User: The target is a DUF2795 domain-containing protein from Geodermatophilaceae.

Target sequence: MTDPHQSATSPGMGQGDVEHRAAIAEALGKEVWPADRETLVAKAQESNAPGRVLADLRRLPEGQRFENVQEVARALGIGTEQHRF

Starting antibody Fv, with heavy (HC) and light (LC) chains each numbered sequentially: VH: DVQLQESGPSLVKPSQTLSLTCSVTGDSITNYGWSWIRKFPGNRLEYMGYVTLEGDTYYNPSLKSRISITRDTSKNQYYLDLNSVTTEDTATYYCANSSLKYWGQGTLVTVSA VL: DIVLTQSPATLSVTPGNSVSLSCRASQSISVFLHWYQQKSHESPRLLIKAVSVLMSGIPSRFSGSGSGTDFTLSINSVETEDFGMYFCQQSKGFIDTFGGGTKLEIK

Computed backbone of the complex, before any changes:
Amino acid sequence: MTDPHQSATSPGMGQGDVEHRAAIAEALGKEVWPADRETLVAKAQESNAPGRVLADLRRLPEGQRFENVQEVARALGIGTEQHRF
Amino acid sequence: DVQLQESGPSLVKPSQTLSLTCSVTGDSITNYGWSWIRKFPGNRLEYMGYVTLEGDTYYNPSLKSRISITRDTSKNQYYLDLNSVTTEDTATYYCANSSLKYWGQGTLVTVSA
Amino acid sequence: DIVLTQSPATLSVTPGNSVSLSCRASQSISVFLHWYQQKSHESPRLLIKAVSVLMSGIPSRFSGSGSGTDFTLSINSVETEDFGMYFCQQSKGFIDTFGGGTKLEIK
Repeated sequence: MTDPHQSATSPGMGQGDVEHRAAIAEALGKEVWPADRETLVAKAQESNAPGRVLADLRRLPEGQRFENVQEVARALGIGTEQHRF
Repeated sequence: DVQLQESGPSLVKPSQTLSLTCSVTGDSITNYGWSWIRKFPGNRLEYMGYVTLEGDTYYNPSLKSRISITRDTSKNQYYLDLNSVTTEDTATYYCANSSLKYWGQGTLVTVSA
Repeated sequence: DIVLTQSPATLSVTPGNSVSLSCRASQSISVFLHWYQQKSHESPRLLIKAVSVLMSGIPSRFSGSGSGTDFTLSINSVETEDFGMYFCQQSKGFIDTFGGGTKLEIK
């Protein structure tokens, strides 16, 4: 009756992070890279991205050029916690 | 705030290597991507290349492998080396972050015999 | 390479009047078009990112519009501090490129 695996990487948490990263990737497409925060927001708005996605992108650090969605996710803390020690 | 300052020679002879330093203060260079841009006489701007957060480099093909951009994280500096210069490389050289929001003051480099 | 063509090369205007500066890309660059001002003896200053995003500290008389291949920087009621060079820049292609610039000067 007990799940011995009780880390912050439980299936529900990992599933939500996977879906969150996928929503960002879908809103941006594959041809946006490389891009900075302002360009990512503009592209997401052009694609009618959900408000959550726009809010996340606006939290990105200014002055960085991101090469792919993984760099964006890392900067937002999405999905990287499953590898913490 | 992030601040950038170019340094290096103002005069370089043809066929030599042009080497410039960008000193960054206000933050660690590992937190940003960094680029070099030059402005020729006549107001033409050229993006020369950049180095990413992870240290990967991307160069303008027009520079034909003459260009190298490197970093020294312990000194918080990054560098431009441009090999085999000619008088056509005379320009004002700028360092900037890779999104081109923060710029140095620029340094004029003249290539002349 | 993506070529950006700016027109006119020079634009003479009396302060108080409005102007529009054109930037045309050789192929579609979506929203990857940015605008800079450069005054004599200064570094370029980022005005507008991604077609229409006005940077912090830039006066609201500046605005950007367009999409794809045709882009416009507008200055409503030009002030004497606005004279100088204006450049567009694209970040869609393998390497960034700049337009040839428009010089905004007093009439």

Advisor: All structures and effects described here are predictions from a structural model, plausible but not verified by measurement.

User: What happens with lysine in place of LC Met55, in CDR-L2?

Advisor: Predicted affinity is far lower. Met55 only grazes target Glu38, and with lysine the model cannot place the antibody with any confidence, so the contacts offer no explanation. The starting design stays.

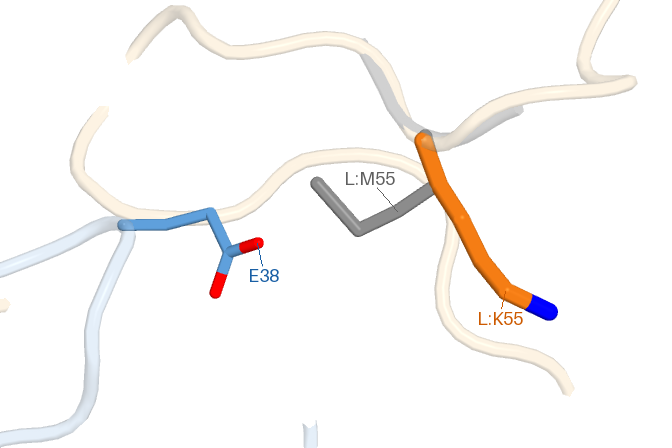
Lysine in place of LC Met55 near target Glu38, with the old side chain gray, the new one orange and target residues blue. Throughout, dashed lines are the polar contacts of just the one model drawn; the description keeps to bonds found in a majority of the models.

User: What about tyrosine in place of HC Lys101, in CDR-H3, together with arginine in place of LC Lys92, in CDR-L3?

Advisor: Computed binding goes up. Lys101 forms a salt bridge with target Glu62, whereas tyrosine lies against that residue and hydrogen-bonds to it. Arg92 keeps the lysine's hydrogen bond to the backbone of target Glu31, and LC Ala50 gains contact with target Glu38. The broad ring may suit this surface better than a flexible charged chain, but neither mutation can take the credit alone. Both carry forward.

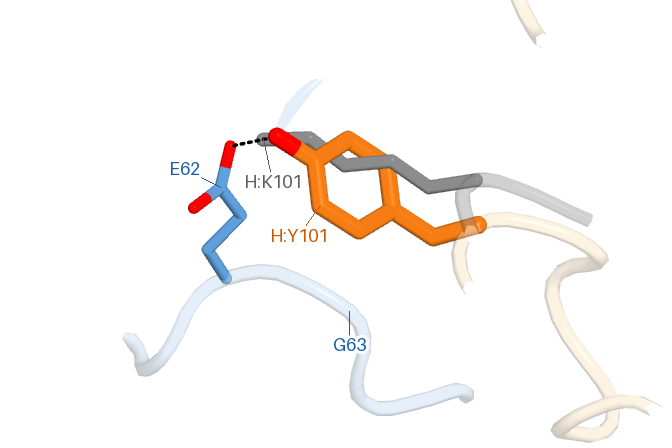
Tyrosine in place of HC Lys101, with target Glu62 and Gly63.

User: On that background, what does lysine in place of LC Met55 do?

Advisor: This time it brings a predicted gain and is kept. Met55 rests against target Glu38 here, while lysine has no lasting partner, so direct contacts do not explain the result. With HC Lys101 gone, there may be more tolerance for a positive charge near this acidic patch. The same mutation can evidently fare very differently in different surroundings.

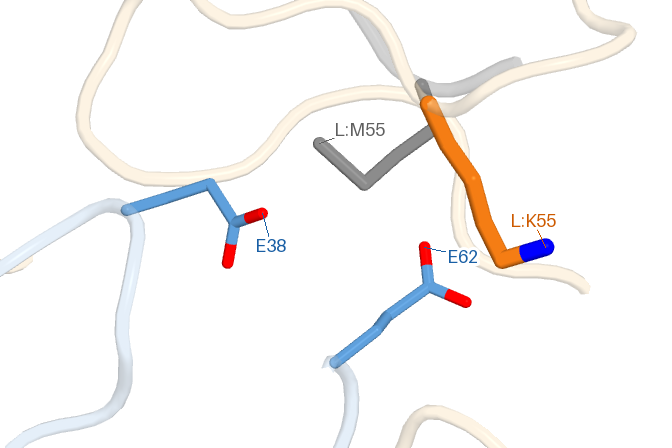
Lysine in place of LC Met55, with target Glu38 and Glu62.

User: And asparagine in place of HC Tyr101?

Advisor: Predicted affinity is lower. In the best design so far, Tyr101 lies across target Glu62 and Gly63 and hydrogen-bonds to target Asp36 and Glu38. Asparagine touches Gly63 and bonds to Glu62, but no longer reaches the other acids. LC Lys55 gains a salt bridge with Glu62, while HC Tyr47 loses its hydrogen bond to target Arg65. The smaller side chain probably covers too little surface, and tyrosine stays.

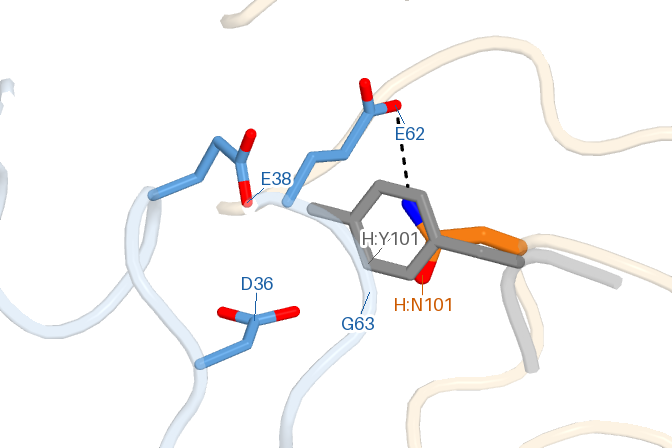
Asparagine in place of HC Tyr101, with target Asp36, Glu38, Glu62 and Gly63.

User: How does tyrosine in place of LC Asp96, in CDR-L3, fare?

Advisor: It gives a large predicted loss. Asp96 makes a salt bridge with target Arg65; tyrosine can touch and hydrogen-bond to the arginine but cannot balance its charge. LC Gly93 and Phe94 gain backbone bonds to Arg65, and Phe94 meets target Pro34. However, HC Ser98 loses its bond to Arg65, LC Ser30 its bond to target Lys43, and LC Arg92 its contact with target Glu31. Arg65 seems to need a compact, negative partner, so aspartate remains.

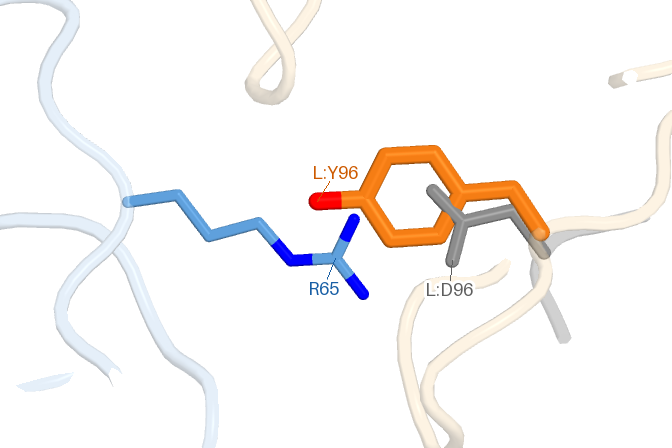
Tyrosine in place of LC Asp96, with target Arg65.

User: What comes of leucine in place of HC Tyr102, in CDR-H3?

Advisor: Computed binding drops sharply, and the mutation is discarded. Tyr102 only brushes target Glu62, and the leucine design has no reliable docking arrangement. So faint a contact hardly accounts for the loss. The ring might support the shape of the loop, though that is conjecture.

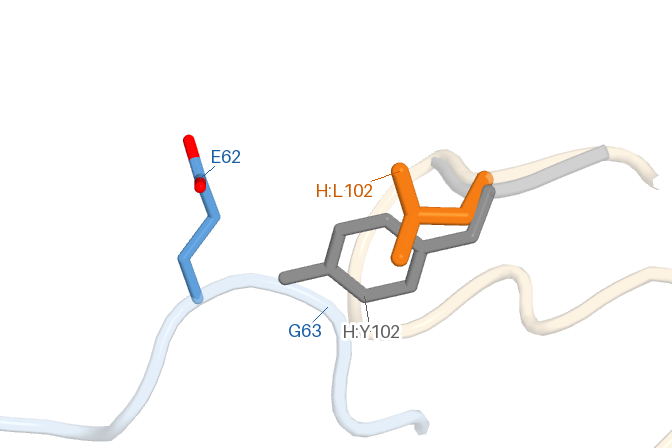
Leucine in place of HC Tyr102, overlaid on the earlier design's pose, with target Glu62 and Gly63.

User: What about histidine in place of LC Phe94, in CDR-L3?

Advisor: Predicted affinity is higher. Phe94 has no persistent contact with the target, whereas histidine sits against target Pro34 and hydrogen-bonds to target Glu67. Neighboring LC Gly93 also gains a backbone hydrogen bond to target Arg65. Histidine offers both a flat face for the proline and a ring nitrogen that can donate to a carboxylate, which likely explains its advantage. This becomes the best design so far.

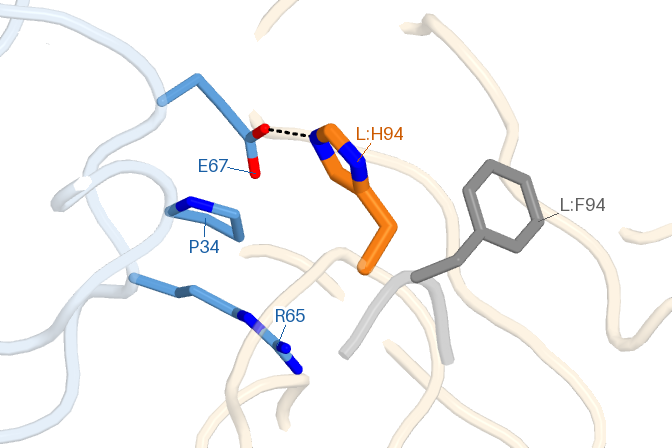
Histidine in place of LC Phe94, with the old binder overlaid on the new pose, beside target Pro34, Arg65 and Glu67.

User: Does tyrosine in place of HC Asn31, in CDR-H1, change anything?

Advisor: Computed binding is about the same. Asn31 is only just in contact with target Gln64, and Tyr31 makes a backbone hydrogen bond to it. Such a bond needs no particular side chain, so the ring appears to add little. Asparagine is retained.

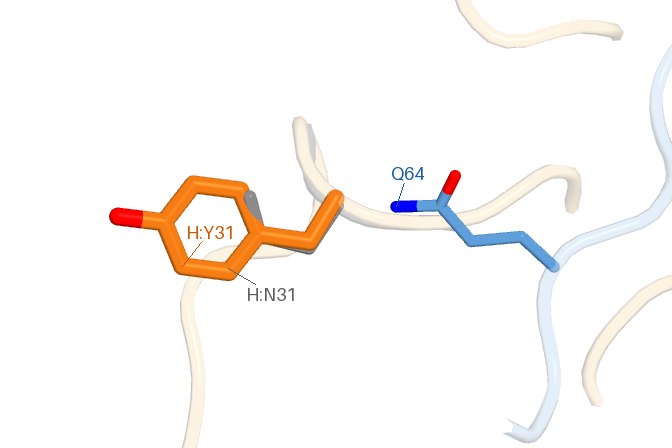
Tyrosine in place of HC Asn31, with target Gln64.

User: And alanine in place of HC Ser99, in CDR-H3?

Advisor: There is no clear predicted change, so serine stays. It hydrogen-bonds to the backbone of target Gly63, while alanine simply nestles against that glycine. A close fit by a small residue seems to serve as well as the bond.

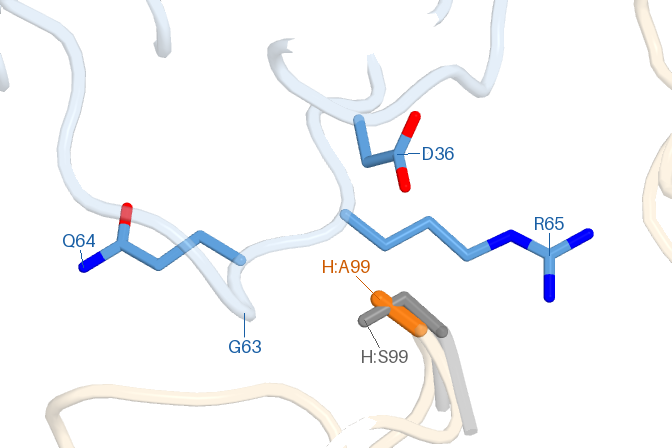
Alanine in place of HC Ser99, with target Asp36, Gly63, Gln64 and Arg65.

User: What does isoleucine in place of LC Ser91, in CDR-L3, do?

Advisor: Predicted affinity is much lower. Ser91 lightly touches target Pro34 and Arg65, while isoleucine presses against target Thr39. Hydrogen bonds shift around it: HC Tyr101 trades target Glu38 for Glu62, LC Ser30 gains target Glu46, and LC His34 gains target Asp36. The branched side chain may be too bulky here, nudging the interface out of its preferred fit despite the new bonds. It is not kept.

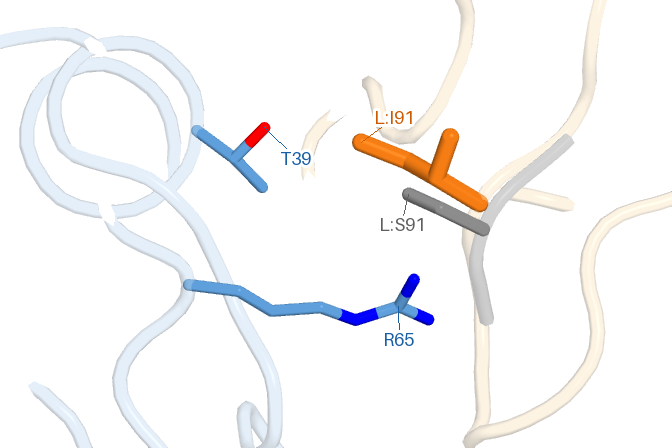
Isoleucine in place of LC Ser91, with target Thr39 and Arg65.

User: What about asparagine in place of HC Tyr50, in CDR-H2, along with valine in place of LC Phe32, in CDR-L1?

Advisor: Together they cause a large predicted loss and are dropped. Tyr50 lies against target Arg65 and Glu67 and hydrogen-bonds to the latter; asparagine holds on to neither. Phe32 covers target Val32, Thr39 and Lys43, whereas valine scarcely reaches Thr39. HC Tyr47 also lets go of Arg65, and LC Ser30 and Val31 of Lys43, though Ser30 finds target Glu46 and LC Ser91 makes a backbone bond to Arg65. Shrinking both rings probably leaves gaps, but their shares of the loss cannot be separated.

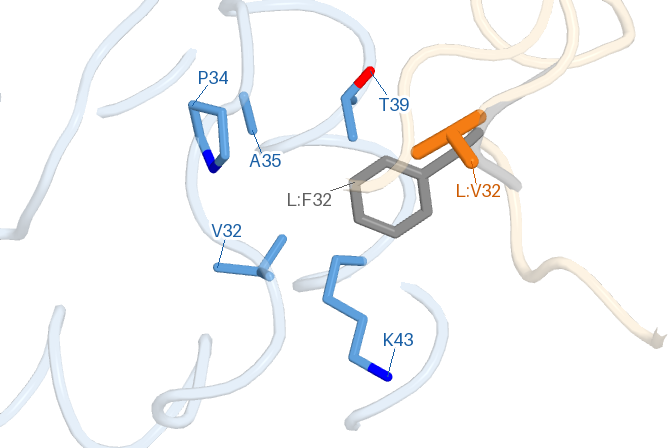
Valine in place of LC Phe32, with target Val32, Pro34, Ala35, Thr39 and Lys43.

User: How does phenylalanine in place of HC Tyr101 compare?

Advisor: Predicted affinity is essentially unchanged, and tyrosine stays. Without the hydroxyl, the hydrogen bonds to target Asp36 and Glu38 disappear, but the ring still covers target Glu62 and Gly63. Taken with the predicted loss for asparagine, this suggests that the ring is what matters here.

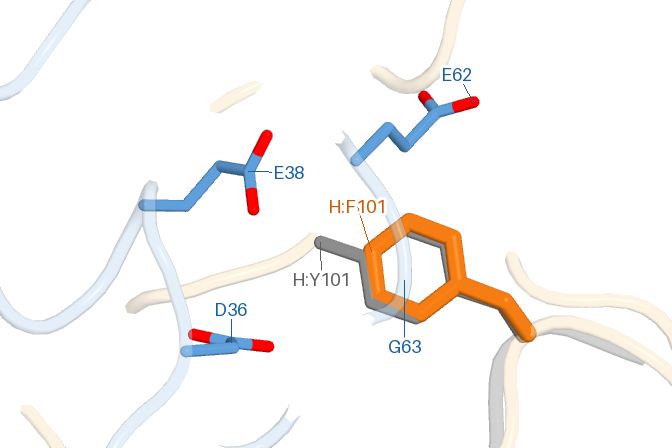
Phenylalanine in place of HC Tyr101, with target Asp36, Glu38, Glu62 and Gly63.

User: What happens with arginine in place of HC Ser99 plus phenylalanine in place of LC Val53, in CDR-L2?

Advisor: Computed binding goes down steeply. Arg99 gives up serine's bond to target Gly63 and lies against target Asp36 and Arg65, bringing like charges close together. Phe53 extends valine's contact with target Glu38 to target Val41 and Ala42, and LC Gly93 loses its backbone bond to Arg65. Repulsion and crowding near Arg65 are plausible causes, but the phenylalanine could also contribute. Neither carries forward.

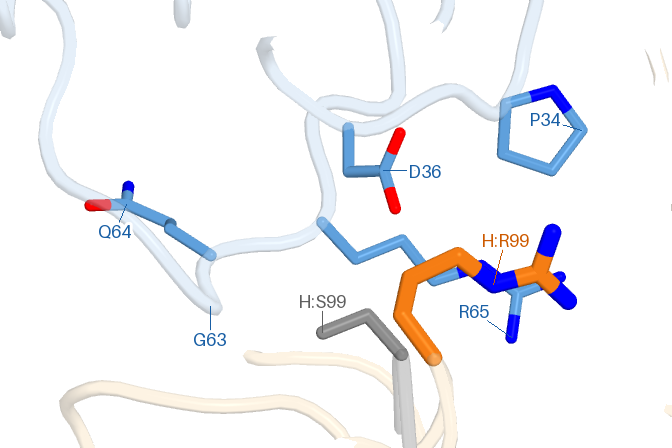
Arginine in place of HC Ser99, with target Pro34, Asp36, Gly63, Gln64 and Arg65.

User: And aspartate in place of LC Phe32?

Advisor: The result is a predicted loss. The ring's contacts with target Val32, Thr39 and Lys43 dwindle to a faint touch on Thr39, and LC Arg92 ends up near the like-charged Lys43. Aspartate forms no salt bridge with that lysine. As with valine, a short side chain seems unable to cover this patch, so phenylalanine remains.

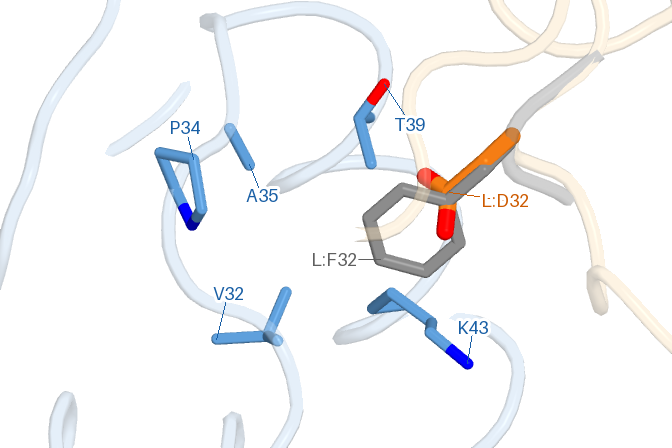
Aspartate in place of LC Phe32, with target Val32, Pro34, Ala35, Thr39 and Lys43.

User: What about serine in place of HC Asn31?

Advisor: Computed binding holds level, and asparagine stays. Both residues only skim target Gln64. Since tyrosine also makes little difference, this position looks peripheral and tolerant.

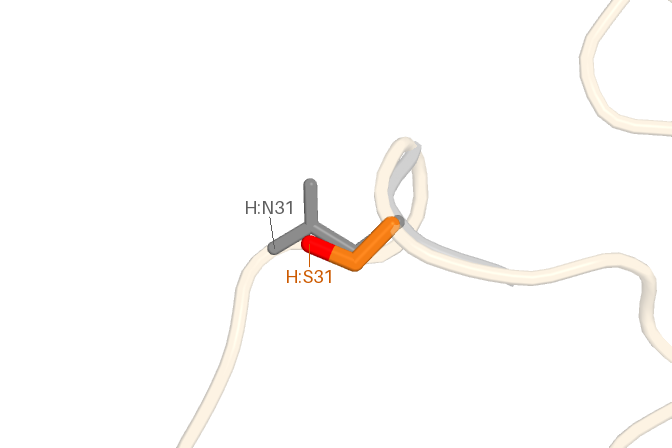
Serine in place of HC Asn31, with no target residue near enough to be drawn.

User: What does alanine in place of HC Ser98, in CDR-H3, do?

Advisor: It brings neither a clear predicted gain nor a loss, so serine is kept. Both residues sit against target Arg65 and hydrogen-bond to it through their own backbone, which suggests the serine hydroxyl is dispensable.

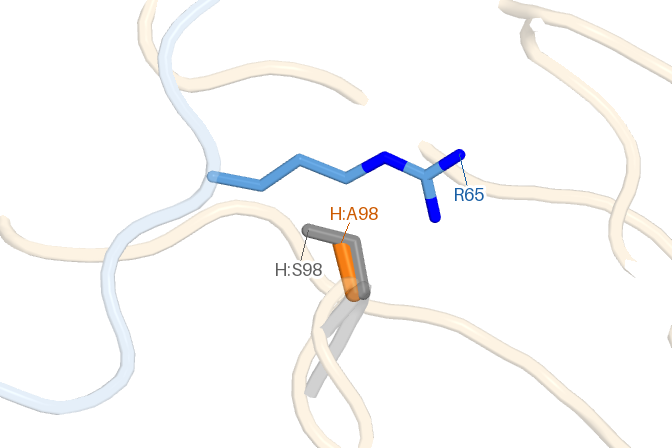
Alanine in place of HC Ser98, with target Arg65.

User: Which design is best overall?

Advisor: It is the one with tyrosine in place of HC Lys101, lysine in place of LC Met55, arginine in place of LC Lys92 and histidine in place of LC Phe94. Its predicted affinity is far higher than the starting design's, and its interface is modelled with confidence.

Its sequences are: VH: DVQLQESGPSLVKPSQTLSLTCSVTGDSITNYGWSWIRKFPGNRLEYMGYVTLEGDTYYNPSLKSRISITRDTSKNQYYLDLNSVTTEDTATYYCANSSLYYWGQGTLVTVSA VL: DIVLTQSPATLSVTPGNSVSLSCRASQSISVFLHWYQQKSHESPRLLIKAVSVLKSGIPSRFSGSGSGTDFTLSINSVETEDFGMYFCQQSRGHIDTFGGGTKLEIK

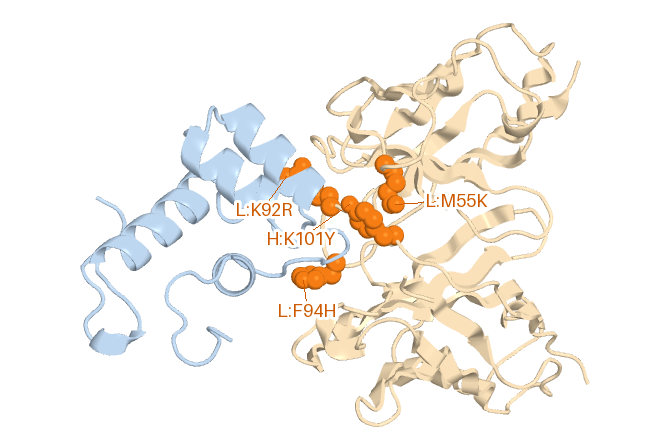
The whole final complex, with the target pale blue, the binder pale orange and the side chains that differ from the start as orange spheres.

User: What does this target want from a binder?

Advisor: The predictions favor a close-fitting pocket around target Arg65, with a negative charge at LC Asp96, tyrosines at HC 47 and 50, and backbone hydrogen bonds from HC Ser98 and LC Gly93. Nearby, they favor small residues: serine or alanine at HC 98 and 99, and serine at LC 91.

They also favor rings over the neighboring surfaces: tyrosine or phenylalanine at HC 101 against target Glu62 and Gly63, phenylalanine at LC 32 against target Val32, Thr39 and Lys43, and histidine at LC 94 between target Pro34 and Glu67. LC Lys49, LC Arg92 and HC Glu54 add modelled salt bridges with target Asp36, Glu31 and Arg74, respectively, though their individual worth is untested. HC 31 appears free to vary, while lysine at LC 55 is favored only alongside HC Tyr101 and LC Arg92.

The predictions argue against shrinking those rings, removing the charge at LC 96, adding bulk at LC 91 and, less certainly, putting a positive charge beside target Arg65. They also favor keeping HC Tyr102, despite how little of the target it touches.